Designing a Minibinder for a Uma2 Family Endonuclease

The target is a Uma2 family endonuclease from Chloroflexota, or possibly one domain of it, and the binder is a helical protein of 75 residues. Every structure described here is computed, and every verdict on binding comes from a predicted interface, not a measurement.

Target sequence: MVTARTRRKFTYEDYRNTPDDVRYELLDGELVLVPAPNMFHQTTSKKLFWKLESLEELGLGLVFCAPTDVVFSDTDTLQPDIVFVSAERAHIITEQNIHGAPDLVIEILSPSTAGRDRTFKRTLYERHGVKEYWMVDPDARNITVLILGENGYELAGIYGEGQTLTSPTLPGFRLSLDEVF

Starting design: RITKREIGREIAAASRGFSSRRRRKAFLLAGFPFAFGGTPEPYRRLLRRFRPSARDRRAAERALRLLVRLKRRLR

In silico complex, binder last:
Amino acid sequence: MVTARTRRKFTYEDYRNTPDDVRYELLDGELVLVPAPNMFHQTTSKKLFWKLESLEELGLGLVFCAPTDVVFSDTDTLQPDIVFVSAERAHIITEQNIHGAPDLVIEILSPSTAGRDRTFKRTLYERHGVKEYWMVDPDARNITVLILGENGYELAGIYGEGQTLTSPTLPGFRLSLDEVF
Amino acid sequence: RITKREIGREIAAASRGFSSRRRRKAFLLAGFPFAFGGTPEPYRRLLRRFRPSARDRRAAERALRLLVRLKRRLR
């Protein structure tokens, strides 16, 4: 019998050596299987990425979509659906991964992961200093925006159909929710 | 003298000289770190990998001159 005190945490080296035919994330030293996204997740992700990629033309920074490794620590490596890294912090982007906290992380929720994304990943992004976090719910057709404050994440807004999203991290960016859902 | 936001806008404007979205992104990946303290070597390495057209070679040369100028003005 193995007790919790004898179980070692997996590291980024362990993560890098996982089989190519199975997708994992490394969450607090635990290798967690990433399920395949459904069609609504894929469609929503594509629309958001297209809108956000225009930010590169404004010189604000760089936008990436999954699969992109974001290495937060030796025990935390995630593949967020979409990330934004500001121009002045672009040095954290290597040829293979993003080594450090992006300025904005976007997760598109699925029925199989919604609870985990709303609670555990929120805590992880908060701990690593991700300044702005979006939870995109394709079923509810809304985006919840969290901003890192003094005492952790604070709700900046919940945006649905007919509304326009703005972001402190993305000055000048406006997103009509009618164009996403 | 020049702000970080202004440098970002100048680099993004220079990226429009490249022939494809992929090449524009490659330029931004190398150009932002160079402008904010890095060296030109990553930028030159990317160009060697992409075997640029005549248009892209001209854009790359203009962009390199811009990056050197912006780097001096930031500091």
């Amino acid at each position: 019998m193995v007790t919790a005190r004898t179980r070692r945490k997996f590291t980024y080296e362990d993560y890098r050596n996982t089989p190519d035919d199975v997708r994992y994330e490394l969450l607090d030293g635990e290798l967690v299987l990433v399920p395949a996204p459904n069609m609504f997740h894929q469609t929503t992700s594509k629309k958001l990425f297209w809108k956000l990629e225009s930010l590169e033309e404004l010189g604000l920074g760089l936008v990436f979509c999954a699969p992109t490794d974001v290495v937060f620590s030796d025990t935390d490596t995630l593949q967020p659906d979409i990330v934004f890294v500001s121009a002045e912090r672009a040095h954290i982007i290597t040829e293979q991964n993003i080594h450090g906290a992006p300025d904005l992380v976007i997760e598109i929720l699925s029925p199989s992961t919604a609870g985990r994304d709303r609670t555990f990943k929120r805590t992880l992004y908060e701990r690593h200093g991700v300044k702005e976090y979006w939870m995109v719910d394709p079923d509810a057709r809304n985006i919840t925006v969290l901003i890192l404050g003094e005492n952790g994440y604070e709700l900046a807004g919940i945006y649905g159909e007919g509304q326009t999203l703005t972001s402190p991290t993305l000055p000048g960016f406006r997103l009509s929710l009618d164009e996403v859902f | 003298r020049i702000t970080k936001r202004e440098i970002g806008r100048e680099i993004a404007a220079a990226s429009r000289g490249f022939s494809s979205r992929r090449r524009r992104k490659a330029f931004l990946l190398a150009g932002f770190p160079f402008a904010f303290g890095g060296t030109p070597e990553p930028y030159r390495r990317l160009l060697r990998r992409f075997r640029p057209s005549a248009r892209d070679r001209r854009a790359a040369e203009r962009a390199l001159r811009l990056l050197v100028r912006l780097k001096r003005r930031l500091r």

The starting design lays its second helix across the target. At one end, binder Arg21 and Lys25 meet the acidic target residues Glu53 and Glu56. In the middle, binder Leu28, Leu29 and Phe32 gather around Leu62, on a target strand. Farther along, binder Pro33 and Phe36 rest against the target's stretch from Ala87 to His91. From the binder's third helix, Arg45 and Arg49 form salt bridges with target Glu95. Each design below is compared with the working design, the best found up to that point.

Design 1. Binder Phe32, which lies against target Gly59, Gly61, Leu62, Ala87 and Ala90, becomes Tyr. The substitution is expected to raise affinity for the target. Tyrosine keeps all of these neighbors except Gly59. A flat ring suits a surface of glycines and alanines, which let it approach the backbone closely. The added hydroxyl has no evident hydrogen-bond partner, so the contacts leave the gain unexplained. Tyr32 enters the working design.

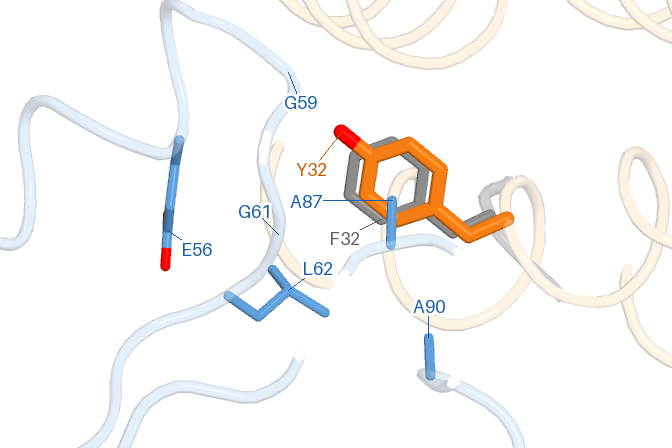
Phe32 to Tyr beside target Gly59, Gly61, Leu62, Ala87 and Ala90, with the old side chain in gray, the new in orange and target residues in blue. Dashes in these pictures mark polar contacts in a single prediction; only those that persist from model to model count as bonds in the text.

Design 2. Two binder residues change together, Leu28 to Met and Tyr32 to Glu. Both touch target Leu62, and the tyrosine also covers Gly61, Ala87 and Ala90. The prediction for this pair is that binding is sharply down. No reliable placement of the binder emerges. Putting a carboxylate on a nonpolar patch is a plausible cause, but the effect of the methionine cannot be separated from it. Neither substitution is kept.

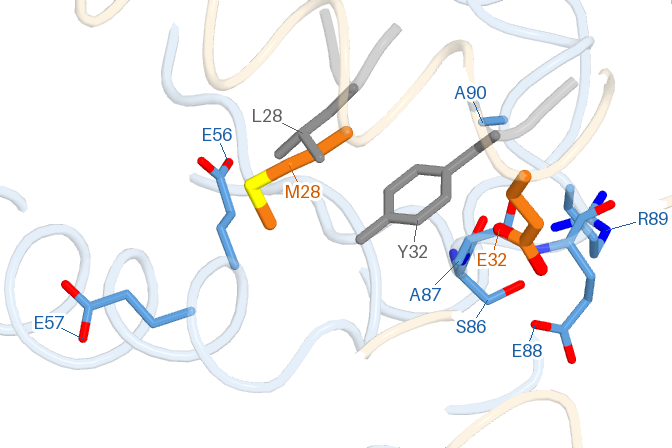
Tyr32 to Glu and Leu28 to Met, overlaid on the earlier pose near target Glu56, Glu57 and Ser86 to Ala90.

Design 3. Binder Tyr32 goes to Leu, with no other change, at the same patch of target Gly61, Leu62, Ala87 and Ala90. Predicted binding after this substitution is far weaker, and the binder again has no dependable pose. Leucine is hydrophobic, but it is shorter than tyrosine and branched, which suggests that the patch needs the reach and flat face of a ring. Tyr32 stays.

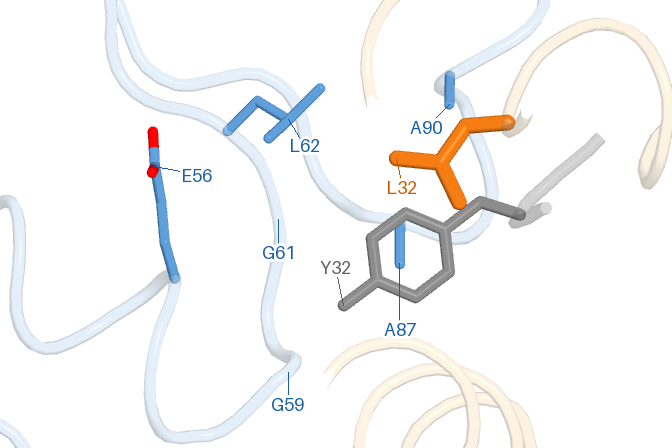
Tyr32 to Leu, shown with target Gly59, Gly61, Leu62, Ala87 and Ala90.

Design 4. Binder Lys25 is replaced by His. The lysine forms a salt bridge with target Glu56, donates a hydrogen bond to the backbone of Val63, and lies along Glu56, Leu62 and Phe64. With histidine, the binder is predicted to bind much less avidly. Its position on the target becomes uncertain. Histidine is shorter and mostly uncharged at neutral pH, so it is probably a poor partner for the glutamate. The working design retains the lysine.

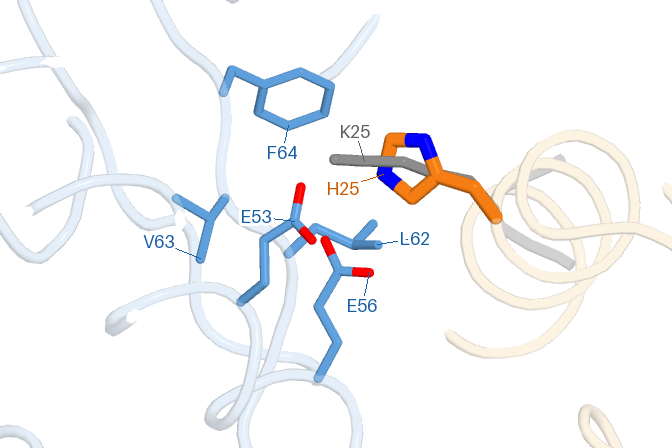
Lys25 to His among target Glu53, Glu56, Leu62, Val63 and Phe64.

Design 5. The next substitution is binder Lys25 to Ser, at the residue that links target Glu56 to the Val63 backbone. Given serine here, the binder is expected to bind far worse. The model offers no trustworthy arrangement of the two chains. Serine can form hydrogen bonds, but it has no charge and is presumably too short to span these partners. It is not adopted.

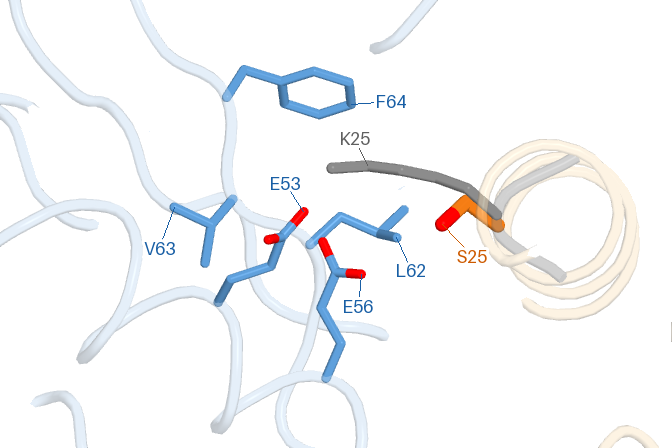
Lys25 to Ser, superimposed on the earlier pose with target Glu53, Glu56 and Leu62 to Phe64.

Design 6. Binder Phe36, which rests on Ala87 and Glu88 in a target loop, becomes Trp. This change is expected to lower affinity. The larger ring touches the same two residues and finds no others, while binder Lys25 loses its packing against target Glu56. The extra bulk may shift the helix a little without adding useful contact. Phe36 remains.

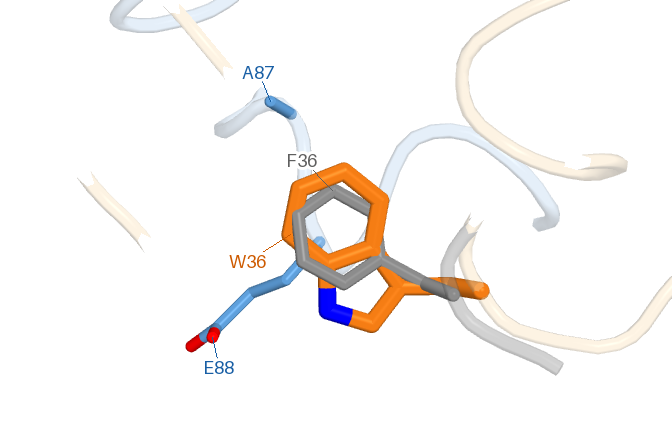
Phe36 to Trp next to target Ala87 and Glu88.

Design 7. Binder Lys25 goes to Arg and Pro33 to Lys. The lysine at 25 engages target Glu56, Leu62, Val63 and Phe64, and the proline sits against Ala90 and His91. Here the computed call is that binding is up. Arg25 preserves the salt bridge to Glu56 and the hydrogen bond to the Val63 backbone, though not the lysine's packing. Lys33 keeps Ala90, leaves His91 and adds a hydrogen bond to the backbone of target Ile93. Elsewhere, binder Arg5 slips off target Leu60, and Tyr32 off Leu62. The new hydrogen bond, the removal of a proline from a helix and the arginine's broad charged tip could each help, but neither substitution can be credited alone. Both are carried forward.

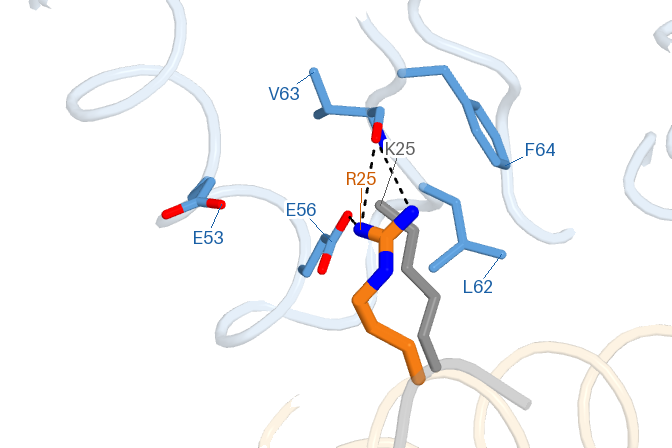
Lys25 to Arg with target Glu53, Glu56, Leu62, Val63 and Phe64.

Design 8. Binder Gly31, in the second helix but without lasting contact with the target, becomes Ala. Modelled binding afterward is stronger. The alanine makes no lasting contact either, although binder Arg5 returns to target Leu60. Alanine favors a helix more than glycine does, so it may steady the segment that presents Tyr32 and its neighbors. Ala31 joins the working design.

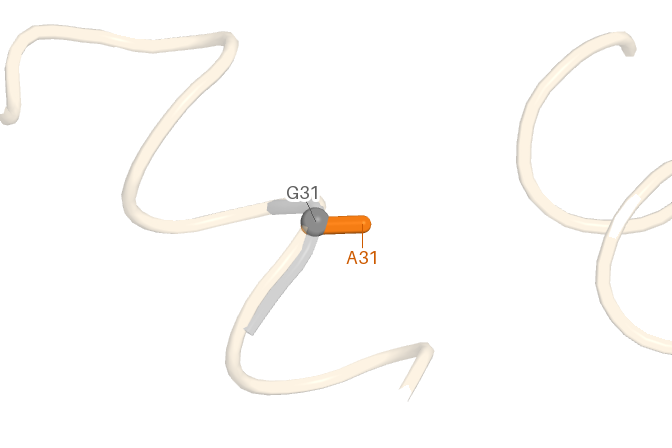
Gly31 to Ala, with no target residue near enough to be drawn.

Design 9. Binder Arg21, which forms a salt bridge with Glu53 on a target helix, is changed to His. The prediction is that the binder may well bind about as before. Histidine only grazes Glu53 and Glu56, and the salt bridge is gone. That ion pair seems to contribute little, perhaps because it lies at the rim of the interface, where water competes for charges. With no clear gain, Arg21 stays.

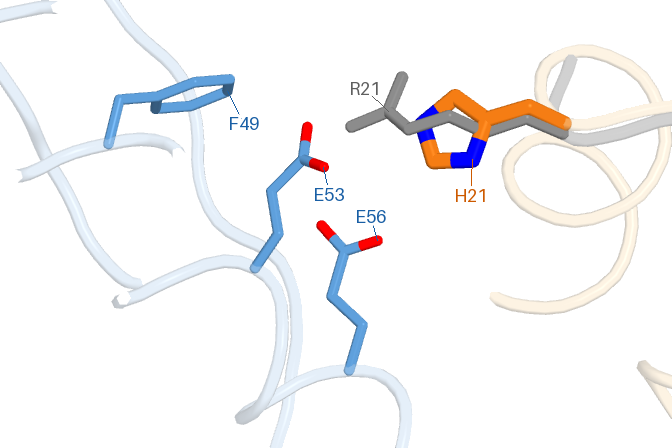
Arg21 to His near target Phe49, Glu53 and Glu56.

Design 10. Binder Arg25, paired with target Glu56 and hydrogen-bonded to the Val63 backbone, becomes His. With this substitution the binder will likely bind worse, according to the model. Unlike in design 4, the complex has a defined pose. Histidine hydrogen-bonds to Glu56 and the Val63 backbone and lies against Leu62 and Phe64. Binder Ala12, Arg21 and Leu28 also gain packing on target Glu57, Glu53 and Glu56, respectively. These additions apparently fail to repay the lost salt bridge, and Arg25 is retained.

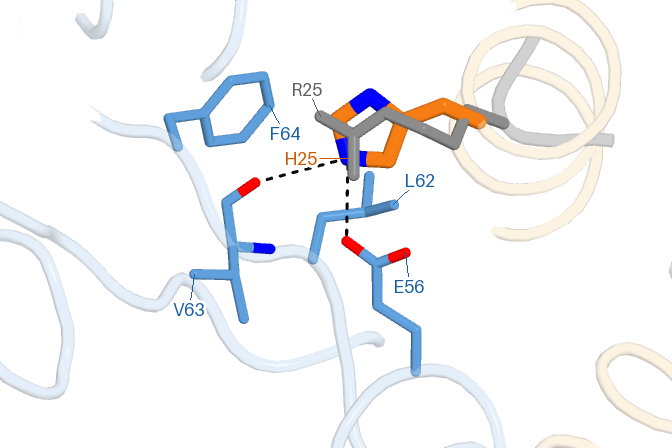
Arg25 to His beside target Glu56, Leu62, Val63 and Phe64.

Design 11. Binder Arg9 goes to Asp and Arg25 to Thr. Arg9, in the first helix, only brushes target Leu58 and Gly59, whereas Arg25 holds Glu56 and the Val63 backbone. Together the substitutions are expected to lower affinity greatly. No convincing pose is found. Threonine resembles the short, neutral serine of design 5, but the aspartate also brings negative charge toward an acidic region, and either could be responsible. Both are dropped.

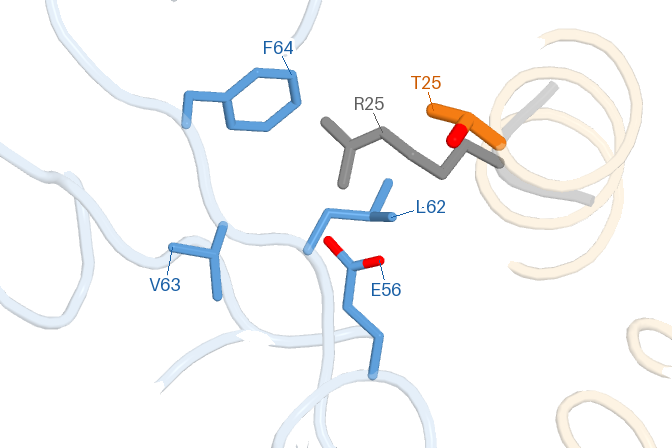
Arg25 to Thr, placed on the earlier pose with target Glu56 and Leu62 to Phe64.

Design 12. Binder Ala12, on the first helix and in glancing contact with target Glu56 through Gly59, becomes Lys. The forecast is that binding is steeply down. Yet the lysine lies against Glu56 and Glu57 and forms a salt bridge with Glu57, as does binder Arg16. These contacts do not account for the loss. One possibility is that a long side chain crowds the place where the first helix approaches the target. Ala12 stays.

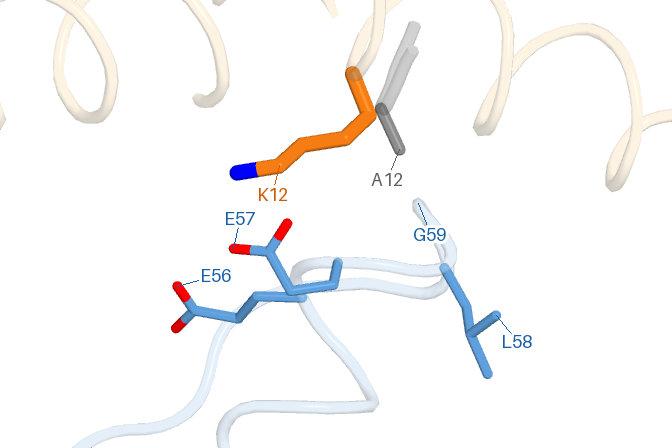
Ala12 to Lys facing target Glu56, Glu57, Leu58 and Gly59.

Design 13. Binder Arg25, the partner of target Glu56 and the Val63 backbone, is replaced by Trp. Computed binding after this change is much weaker. The indole lies against Glu56, Leu62 and Phe64 but makes neither the salt bridge nor the backbone hydrogen bond. As with histidine, ring packing appears unable to replace a long, positively charged side chain. The arginine is kept.

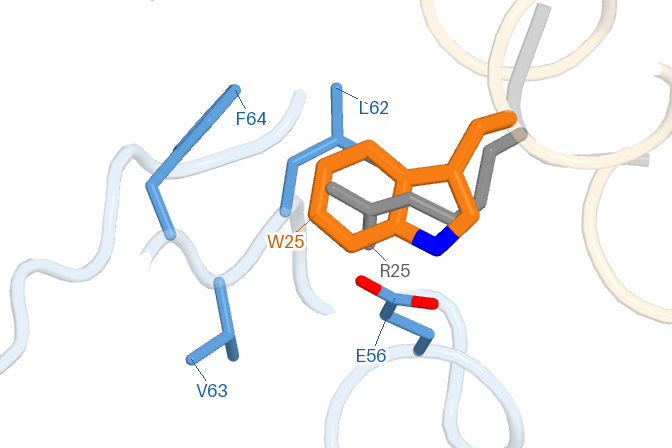
Arg25 to Trp with target Glu56, Leu62, Val63 and Phe64.

Design 14. Binder Tyr32 goes to Leu, now in a design that carries Arg25, Ala31 and Lys33. In this setting the tyrosine touches target Gly61, Leu62 and Ala87. With leucine, the binder is expected to hold the target far less avidly. The leucine reaches only Ala87, losing Gly61 and Leu62. This supports the inference from design 3 that a ring is needed to span the patch. Tyr32 remains.

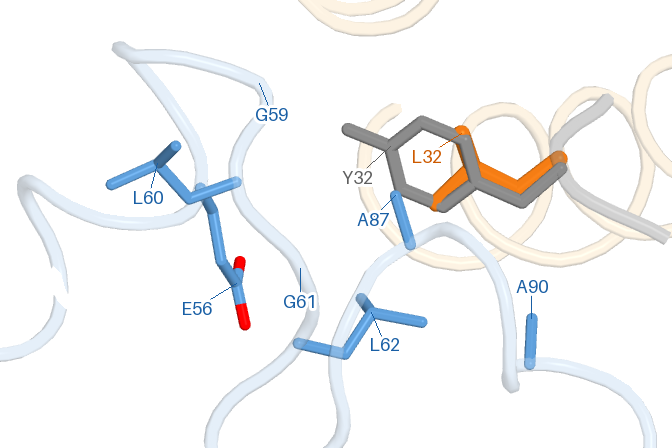
Tyr32 to Leu alongside target Gly59 to Leu62, Ala87 and Ala90.

Design 15. Binder Pro42, in the third helix and without persistent contact with the target, becomes Glu. Given this substitution, the binder is predicted to bind better. The glutamate also stays clear of the target, so contacts do not explain the improvement. It may stabilize the helix by replacing a proline or by pairing with nearby binder arginines. Glu42 enters the working design.

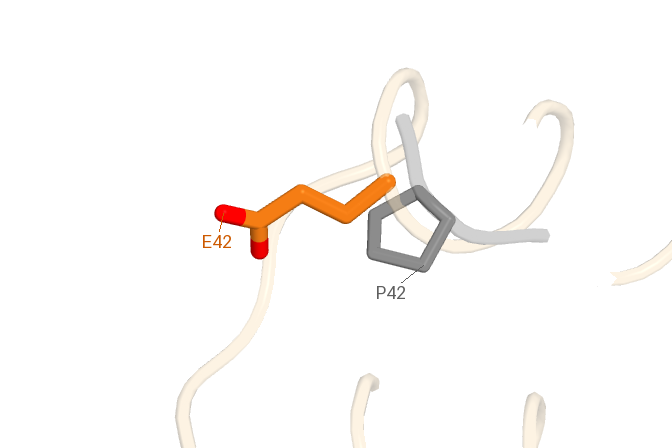
Pro42 to Glu, with no target residue within drawing range.

Design 16. Binder Leu29, which nestles against target Leu62 and Ile93, becomes Phe. The substitution is expected to reduce affinity severely. Phenylalanine touches the same two residues, and binder Leu46 gains a contact with target Glu95, so no lost contact explains the result. The space between Leu62 and Ile93 may fit a leucine better than a larger, rigid ring. Leu29 stays.

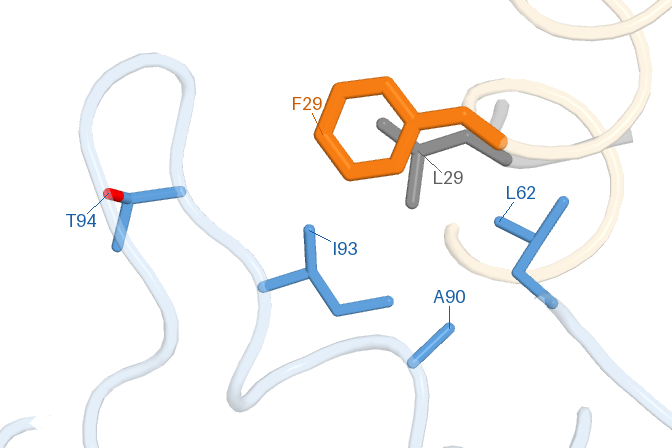
Leu29 to Phe near target Leu62, Ala90, Ile93 and Thr94.

The best design overall is design 15, which carries Lys25 to Arg, Gly31 to Ala, Phe32 to Tyr, Pro33 to Lys and Pro42 to Glu. It is predicted to bind far better than the starting design, and its interface is modelled with confidence.

Final design: RITKREIGREIAAASRGFSSRRRRRAFLLAAYKFAFGGTPEEYRRLLRRFRPSARDRRAAERALRLLVRLKRRLR

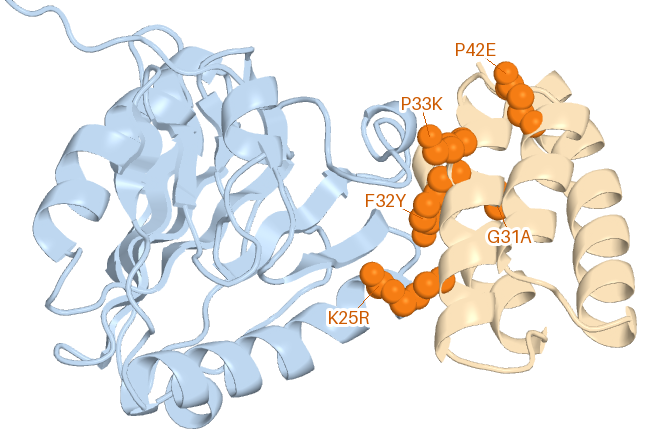
The whole final complex, with the target in pale blue, the binder in pale orange and the side chains that differ from the start as orange spheres.

The predictions favor a binder whose second helix carries the interface. Position 25 calls for a long, positively charged side chain, Arg or Lys, that reaches both target Glu56 and the Val63 backbone. Position 32 calls for an aromatic ring, preferably Tyr, over target Gly61, Leu62 and Ala87. Leucines at 28 and 29 cover target Leu62, with Leu29 also meeting Ile93, and Phe36 rests on Ala87 and Glu88. Lys33, favored only as tested together with Arg25, reaches the Ile93 backbone.

At the edges, binder Arg5 touches target Pro171, Arg49 pairs with Glu95, and Arg21 forms a seemingly dispensable salt bridge with Glu53. Away from the target, the predictions favor the helix-forming residues Ala31 and Glu42. They disfavor short or neutral side chains at 25, leucine at 32, larger rings at 29 and 36, and lysine at 12, even where such a substitution adds contacts.